# Shaping a minibinder against heat shock factor binding protein 1

The starting design is a 91-residue minibinder whose three helices lie along a helical stretch of the target, heat shock factor binding protein 1 from Sar.

Target sequence: MADEERPAQQAEDLTVFVQNLLNQMQTRFQQMSDAILGRIDEMGNRIDELEQSISELMEDAAIDEQRSPLEGGRKS

Starting binder: PTPERREVLRRIRAIRAALRALAAPNKVPEKLADFKRAVTEGEGDPEAVVEALLDLVEAGEEWGRRLSELEEIGRELRREIERRERERAAQ

Structure prediction before any mutation:
């Protein structure tokens, strides 16, 4: 005999399918967000290293400028 | 310190500030959860579903702009690192 509950069963199957799809989308977006925040942290560390390296060079250049070529003395 | 080195430090600090601005919480997970509830737990009221969908679209568009900005910051940072390495090699 024909399955007279077919349309209701299809609606319930569709609801479960949509729920699972939305759950997967939610999980994937959270994973992407965590990955992006991790990349931001990595880039921040690289920026900190670069800034410190440049600051050290600026300090070295200032020390060299205080040392006259003819005197050769260093304050520090 | 030379004016060129001072300007490089200023650019690096600007890059850091732009990067920190992108670390703010994004709204996509919240709006996706809202949309999921409107579709699955409510009676499927069409107005509530549409409103939740529009909120999700807005959050997704803002997220897309942040990802584009992050890509630009990454390229700018890479270029600053390469410029620094070229200057060391020239000395």

Binder helix 1 covers the target from I40 to M58, mixing hydrophobic packing with salt bridges to target D48 and E51. Helix 2 sits near target L22 and F29, while helix 3 runs from target M32 to L57. All structures and binding effects here come from computer models, not measurements.

Each trial is compared with the reference, the best design so far.

## Trial 1

Swapping A to L at position 23 and L to Y at position 32 is predicted to harm binding. In the reference, A23 rests on target I40, and L32 on target M25, Q26 and F29. The variant cannot be placed reliably. Either larger side chain could be crowding the interface.

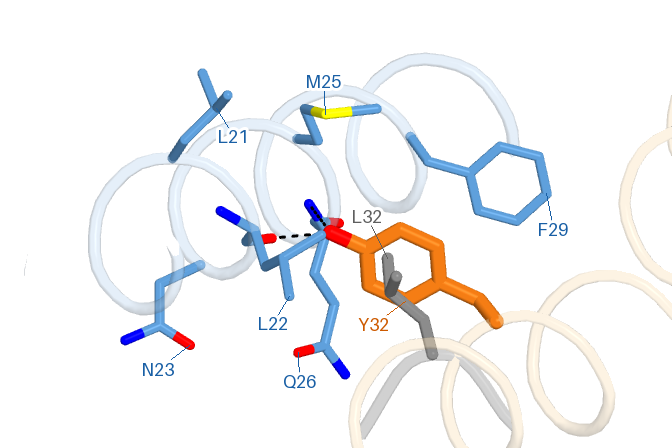
L to Y at position 32, with the old side chain gray, the new one orange and target residues, including M25, Q26 and F29, blue. The close-ups each come from a single predicted structure, whose polar contacts are dashed; the discussion ignores those that don't recur across predictions.

## Trial 2

For R to E at position 5, the predicted consequence is no real difference in binding. R5 lies against target M58, whereas E5 only grazes target I54 and L57. The arginine's contact seems dispensable, and the reference stays.

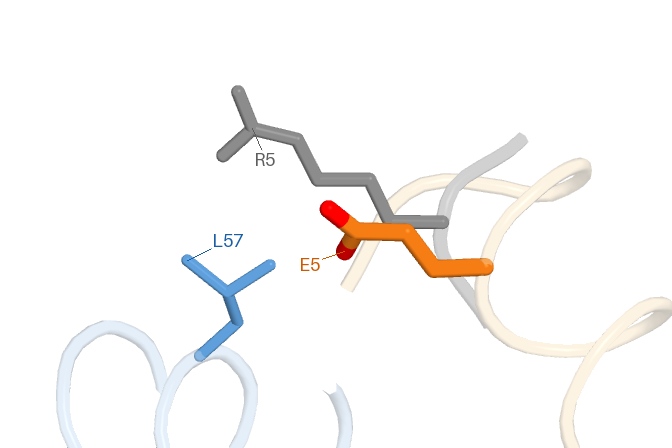
R to E at position 5, beside target L57.

## Trial 3

Should the binder carry P to W at position 1 and L to W at position 77, its affinity is expected to fall. P1 meets target M58, and L77 meets target M43 and I47. The bulky rings may not fit, but without a dependable pose neither can be singled out.

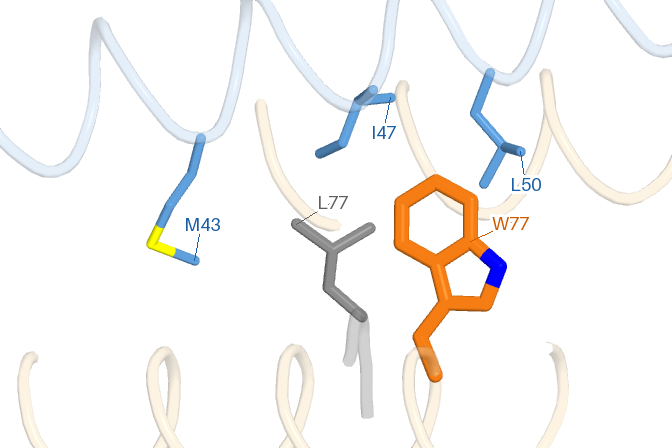
L to W at position 77, overlaid near target M43, I47 and L50.

## Trial 4

The variant with I to L at position 15 and P to G at position 25 is predicted to bind more strongly than the reference. I15 hardly reaches target I47, but L15 settles against both M43 and I47, perhaps because leucine branches farther from the backbone. Position 25 makes no lasting contact either way.

The binder also shifts, adding contacts through I12, V28 and F35 and shedding some along helix 3. Either swap could contribute, and both enter the reference.

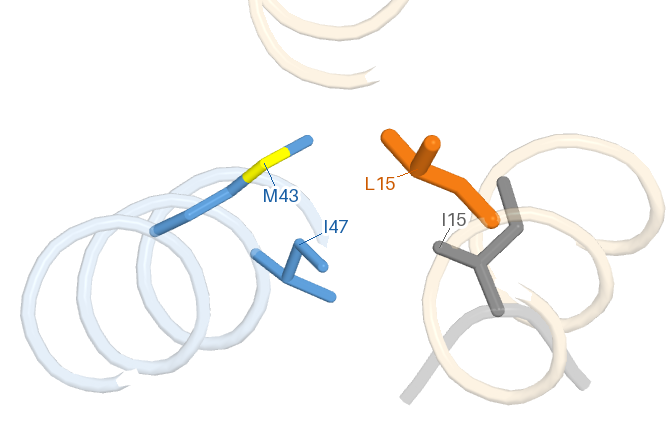
I to L at position 15, beside target M43 and I47.

## Trial 5

Swapping V to A at position 28 and L to M at position 77 is modelled as detrimental to binding. V28 nestles against target F29 and M32, while the shorter alanine only brushes F29. Position 77 skims target L50 in both designs, so lost packing at 28 is the likelier cause.

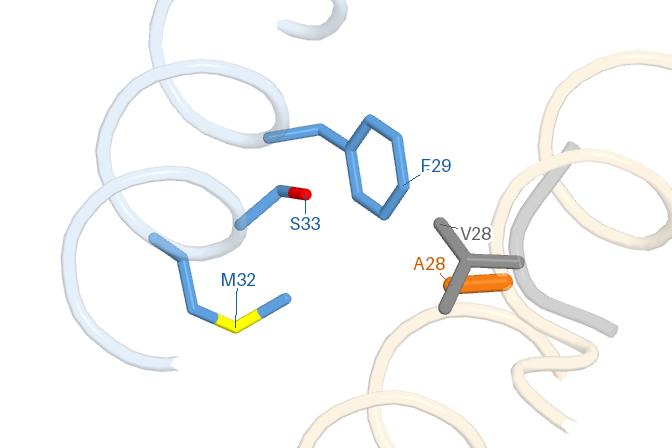
V to A at position 28, beside target F29, M32 and S33.

## Trial 6

For K to W at position 36 with S to W at position 68, the computed result is a large loss of binding. K36 touches target L22 and hydrogen-bonds to Q26, while S68 hydrogen-bonds to target R39. Tryptophans may disrupt these polar pairings, though no reliable pose shows how.

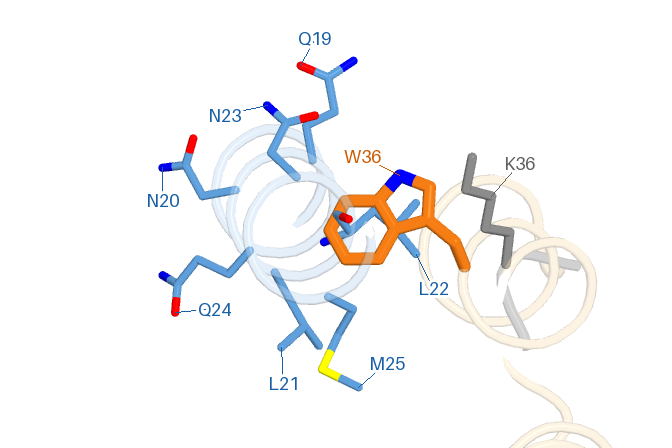
K to W at position 36, overlaid near target Q19 through M25.

## Trial 7

Should the binder carry L to M at position 9 and A to W at position 23, its predicted affinity drops. L9 leans on target E51 and I54, and A23 on target I40. The variant's placement is uncertain, but the jump in size makes position 23 the natural suspect.

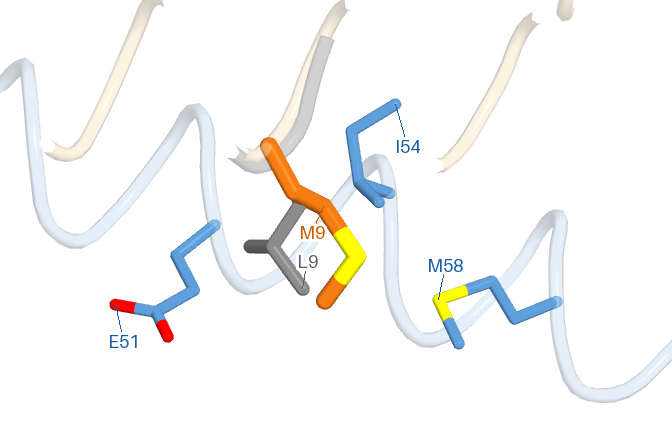
L to M at position 9, overlaid near target E51, I54 and M58.

## Trial 8

The variant with only A to W at position 23 is expected to bind far more weakly, and it finds no convincing pose. Alanine's methyl group apparently suits a tight space against target I40, consistent with the losses whenever this position is enlarged. The contacts do not explain why trial 7 suffers less.

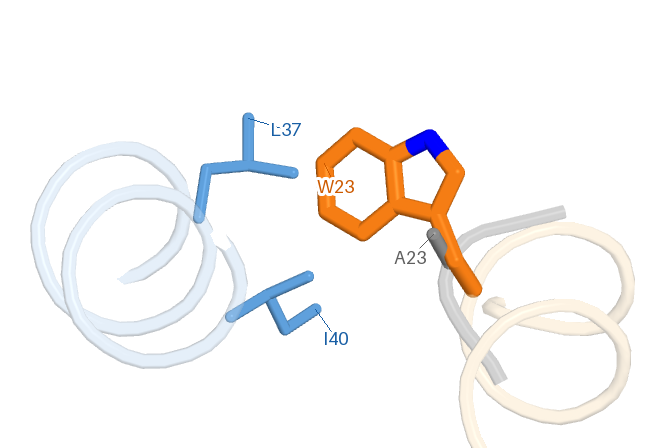
A to W at position 23, overlaid near target L37 and I40.

## Trial 9

Swapping L to K at position 32 is predicted to be neutral for binding. L32 touches target Q26, whereas lysine finds no steady partner. The binder shifts, and L9, V28 and F35 each lose a contact, so the contacts alone do not explain this tolerance. The reference keeps leucine.

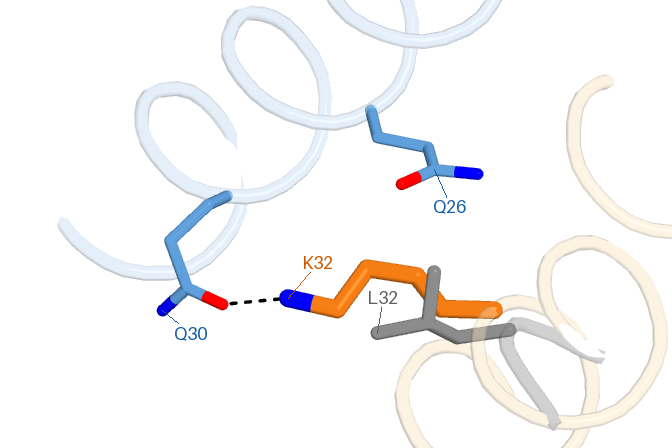
L to K at position 32, beside target Q26 and Q30.

## Trial 10

For R to H at position 16 with L to Q at position 19, the modelled effect is a loss of binding. Histidine keeps arginine's packing against target I47 but forfeits its salt bridges to D48 and E51. L19 covers target I40 and M43; Q19 instead meets I40 and I47 and hydrogen-bonds to the I40 backbone. Lost charge pairing and a polar group in a hydrophobic patch could both be costly.

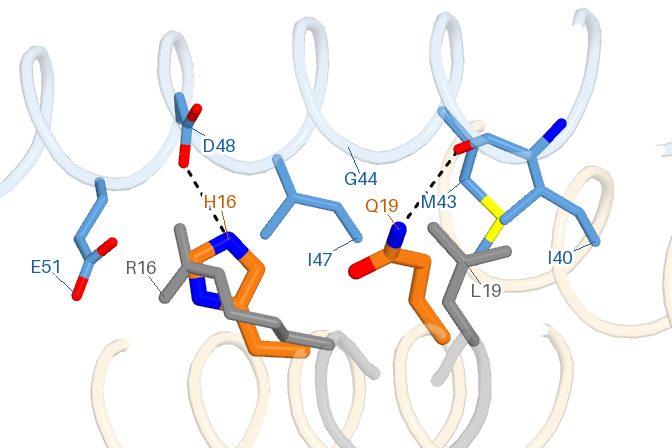
R to H at position 16 and L to Q at position 19, beside target I40, M43, I47, D48 and E51.

## Trial 11

Should the binder carry L to I at position 19, its affinity is predicted to fall sharply. Leucine fits against target I40 and M43, while the variant has no trustworthy pose. Both residues are hydrophobic and equal in size, so shape probably matters: isoleucine branches right beside the backbone.

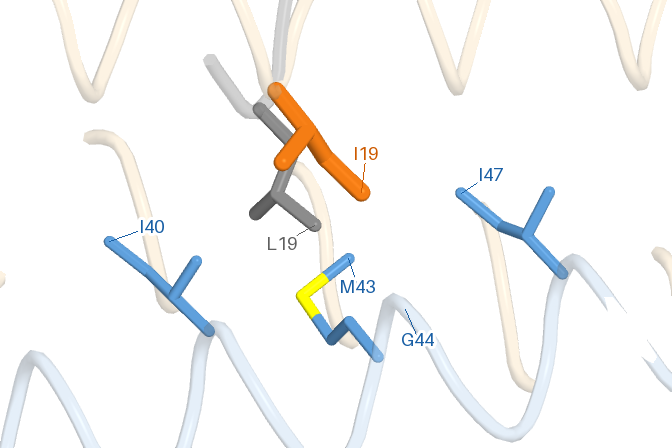
L to I at position 19, beside target I40, M43, G44 and I47.

## Trial 12

The variant with R to E at position 5 and G to Y at position 64 is predicted to bind far more strongly. E5 gives up arginine's hydrogen bond to the target L57 backbone, but packs against I54 as well as L57 and M58. G64 skims target I36 and R39, and Y64 only skims R39.

Replacing glycine may steady helix 3. E5 alone is neutral in trial 2, but on an earlier reference, so credit remains unsettled. Both swaps carry forward.

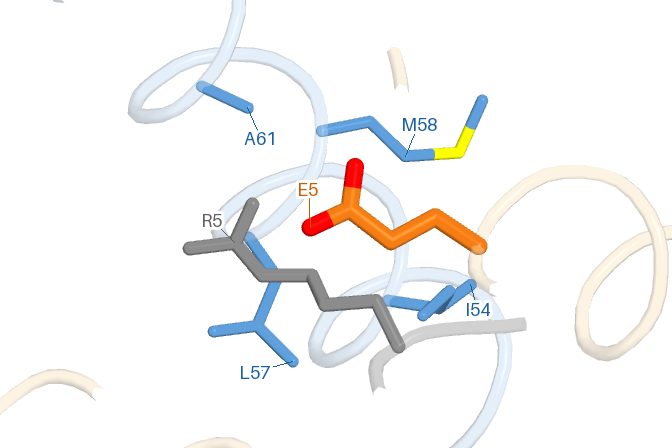
R to E at position 5, beside target I54, L57, M58 and A61.

## Trial 13

Swapping Y to E at position 64 and R to I at position 84 is expected to leave binding about the same. Glancing contacts become a salt bridge from E64 to target R39 and packing of I84 against target L57. The ring at 64 seems replaceable, at least in this pairing. Neither swap is kept.

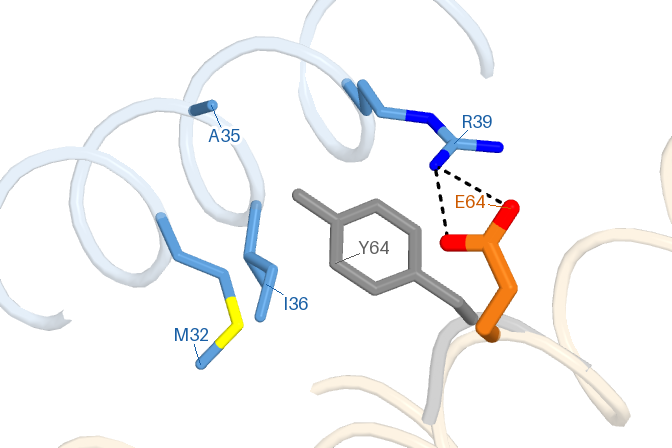
Y to E at position 64, beside target M32, A35, I36 and R39.

## Trial 14

For L to E at position 53, the computed effect on binding is negligible. Both side chains lie against target M25 and F29, so glutamate's methylene groups may partly stand in for leucine. The reference is unchanged.

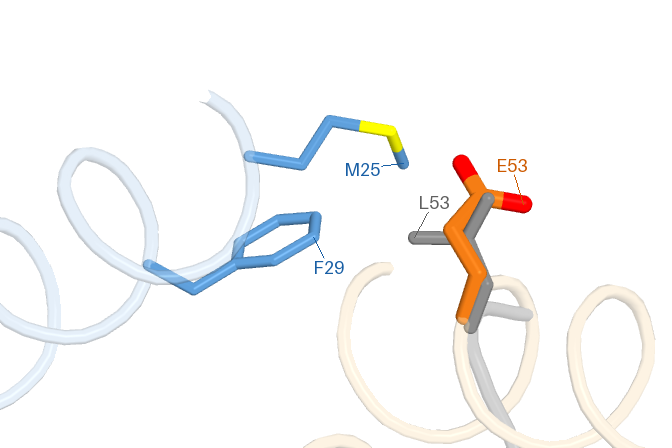
L to E at position 53, beside target M25 and F29.

## Trial 15

Should the binder carry L to D at position 19 and W to T at position 63, its modelled affinity falls steeply. In the reference, L19 contacts target M43 and I47, and W63 spans target I36, R39 and I40. The variant has no dependable placement. Burying a charge or removing the large ring could be responsible.

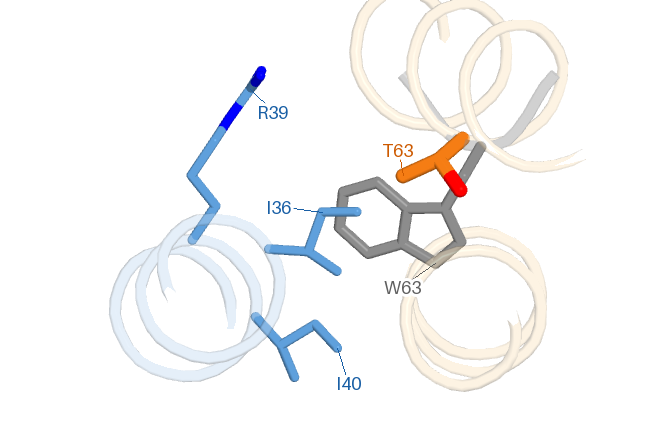
W to T at position 63, overlaid near target I36, R39 and I40.

## Trial 16

The variant with only W to T at position 63 is expected to bind more strongly, and it becomes the reference. Threonine retains just the contact with target I36, but binder L67, L70 and R88 now reach target I40, M43 and L57, respectively. A smaller residue may let helix 3 settle better. This also points to D19 as the cause of the loss in trial 15.

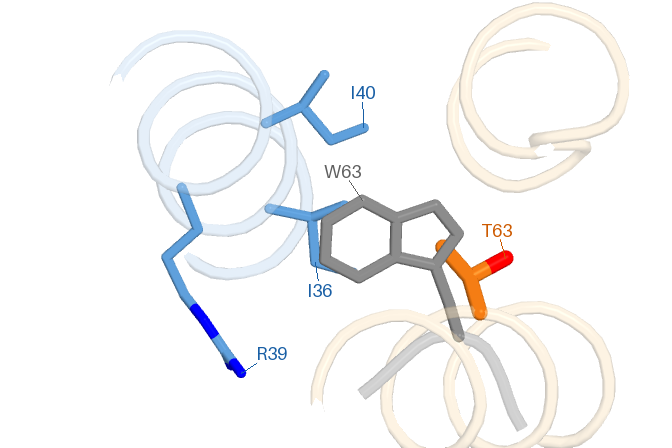
W to T at position 63, beside target I36, R39 and I40.

## Trial 17

Swapping L to M at position 67 and L to Y at position 77 is modelled as neutral for binding. M67 adds target I36 and M43 to leucine's contacts with R39 and I40, while position 77 still only grazes target L50. Binder L15 loses target M43, possibly offsetting the additions. Neither swap is kept.

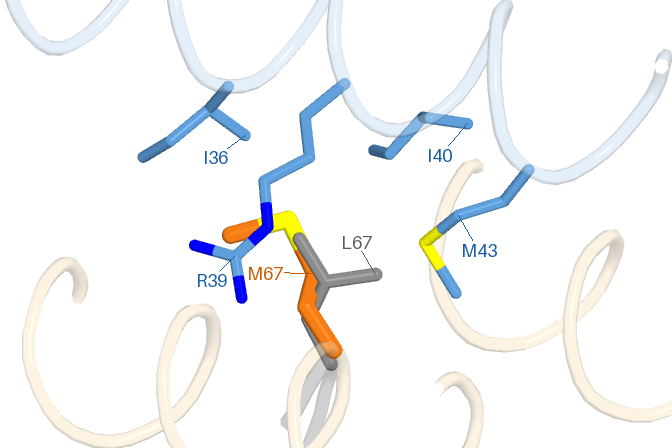
L to M at position 67, beside target I36, R39, I40 and M43.

## The final design and what the target wants

The best design comes from trial 16, with a confidently modelled interface and far better predicted binding than the start. It carries the swaps to E5, L15, G25, T63 and Y64.

Final binder: PTPEEREVLRRIRALRAALRALAAGNKVPEKLADFKRAVTEGEGDPEAVVEALLDLVEAGEETYRRLSELEEIGRELRREIERRERERAAQ

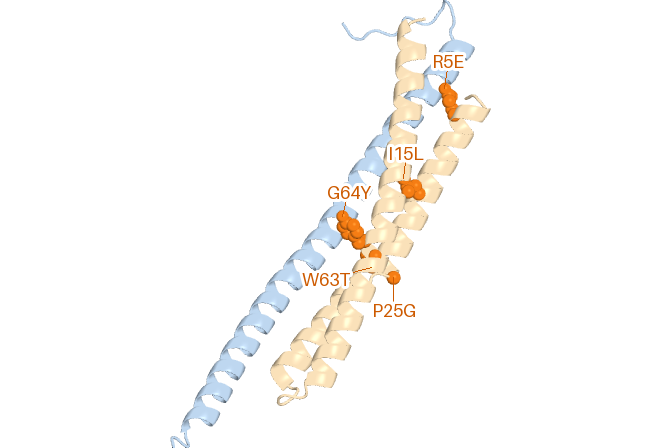
The final complex, with the target pale blue, the binder pale orange and side chains that differ from the start as orange spheres.

The predictions favor closely fitted hydrophobic side chains along target I40, M43 and I47: leucine at binder position 19, a small alanine at 23 and probably leucine at 15. Binder L9 and I12 extend this packing to target I54, while positively charged R13 and R16 pair with the acidic patch at target D48 and E51.

On the other helices, they favor threonine over tryptophan at 63 and, less certainly, valine at 28 and hydrogen-bonding residues at 36 and 68. E5 and Y64 help as a pair, while positions 32 and 53 tolerate the charges tried. Above all, the predictions favor avoiding bulk at 23 and avoiding polarity, charge or branching next to the backbone at 19.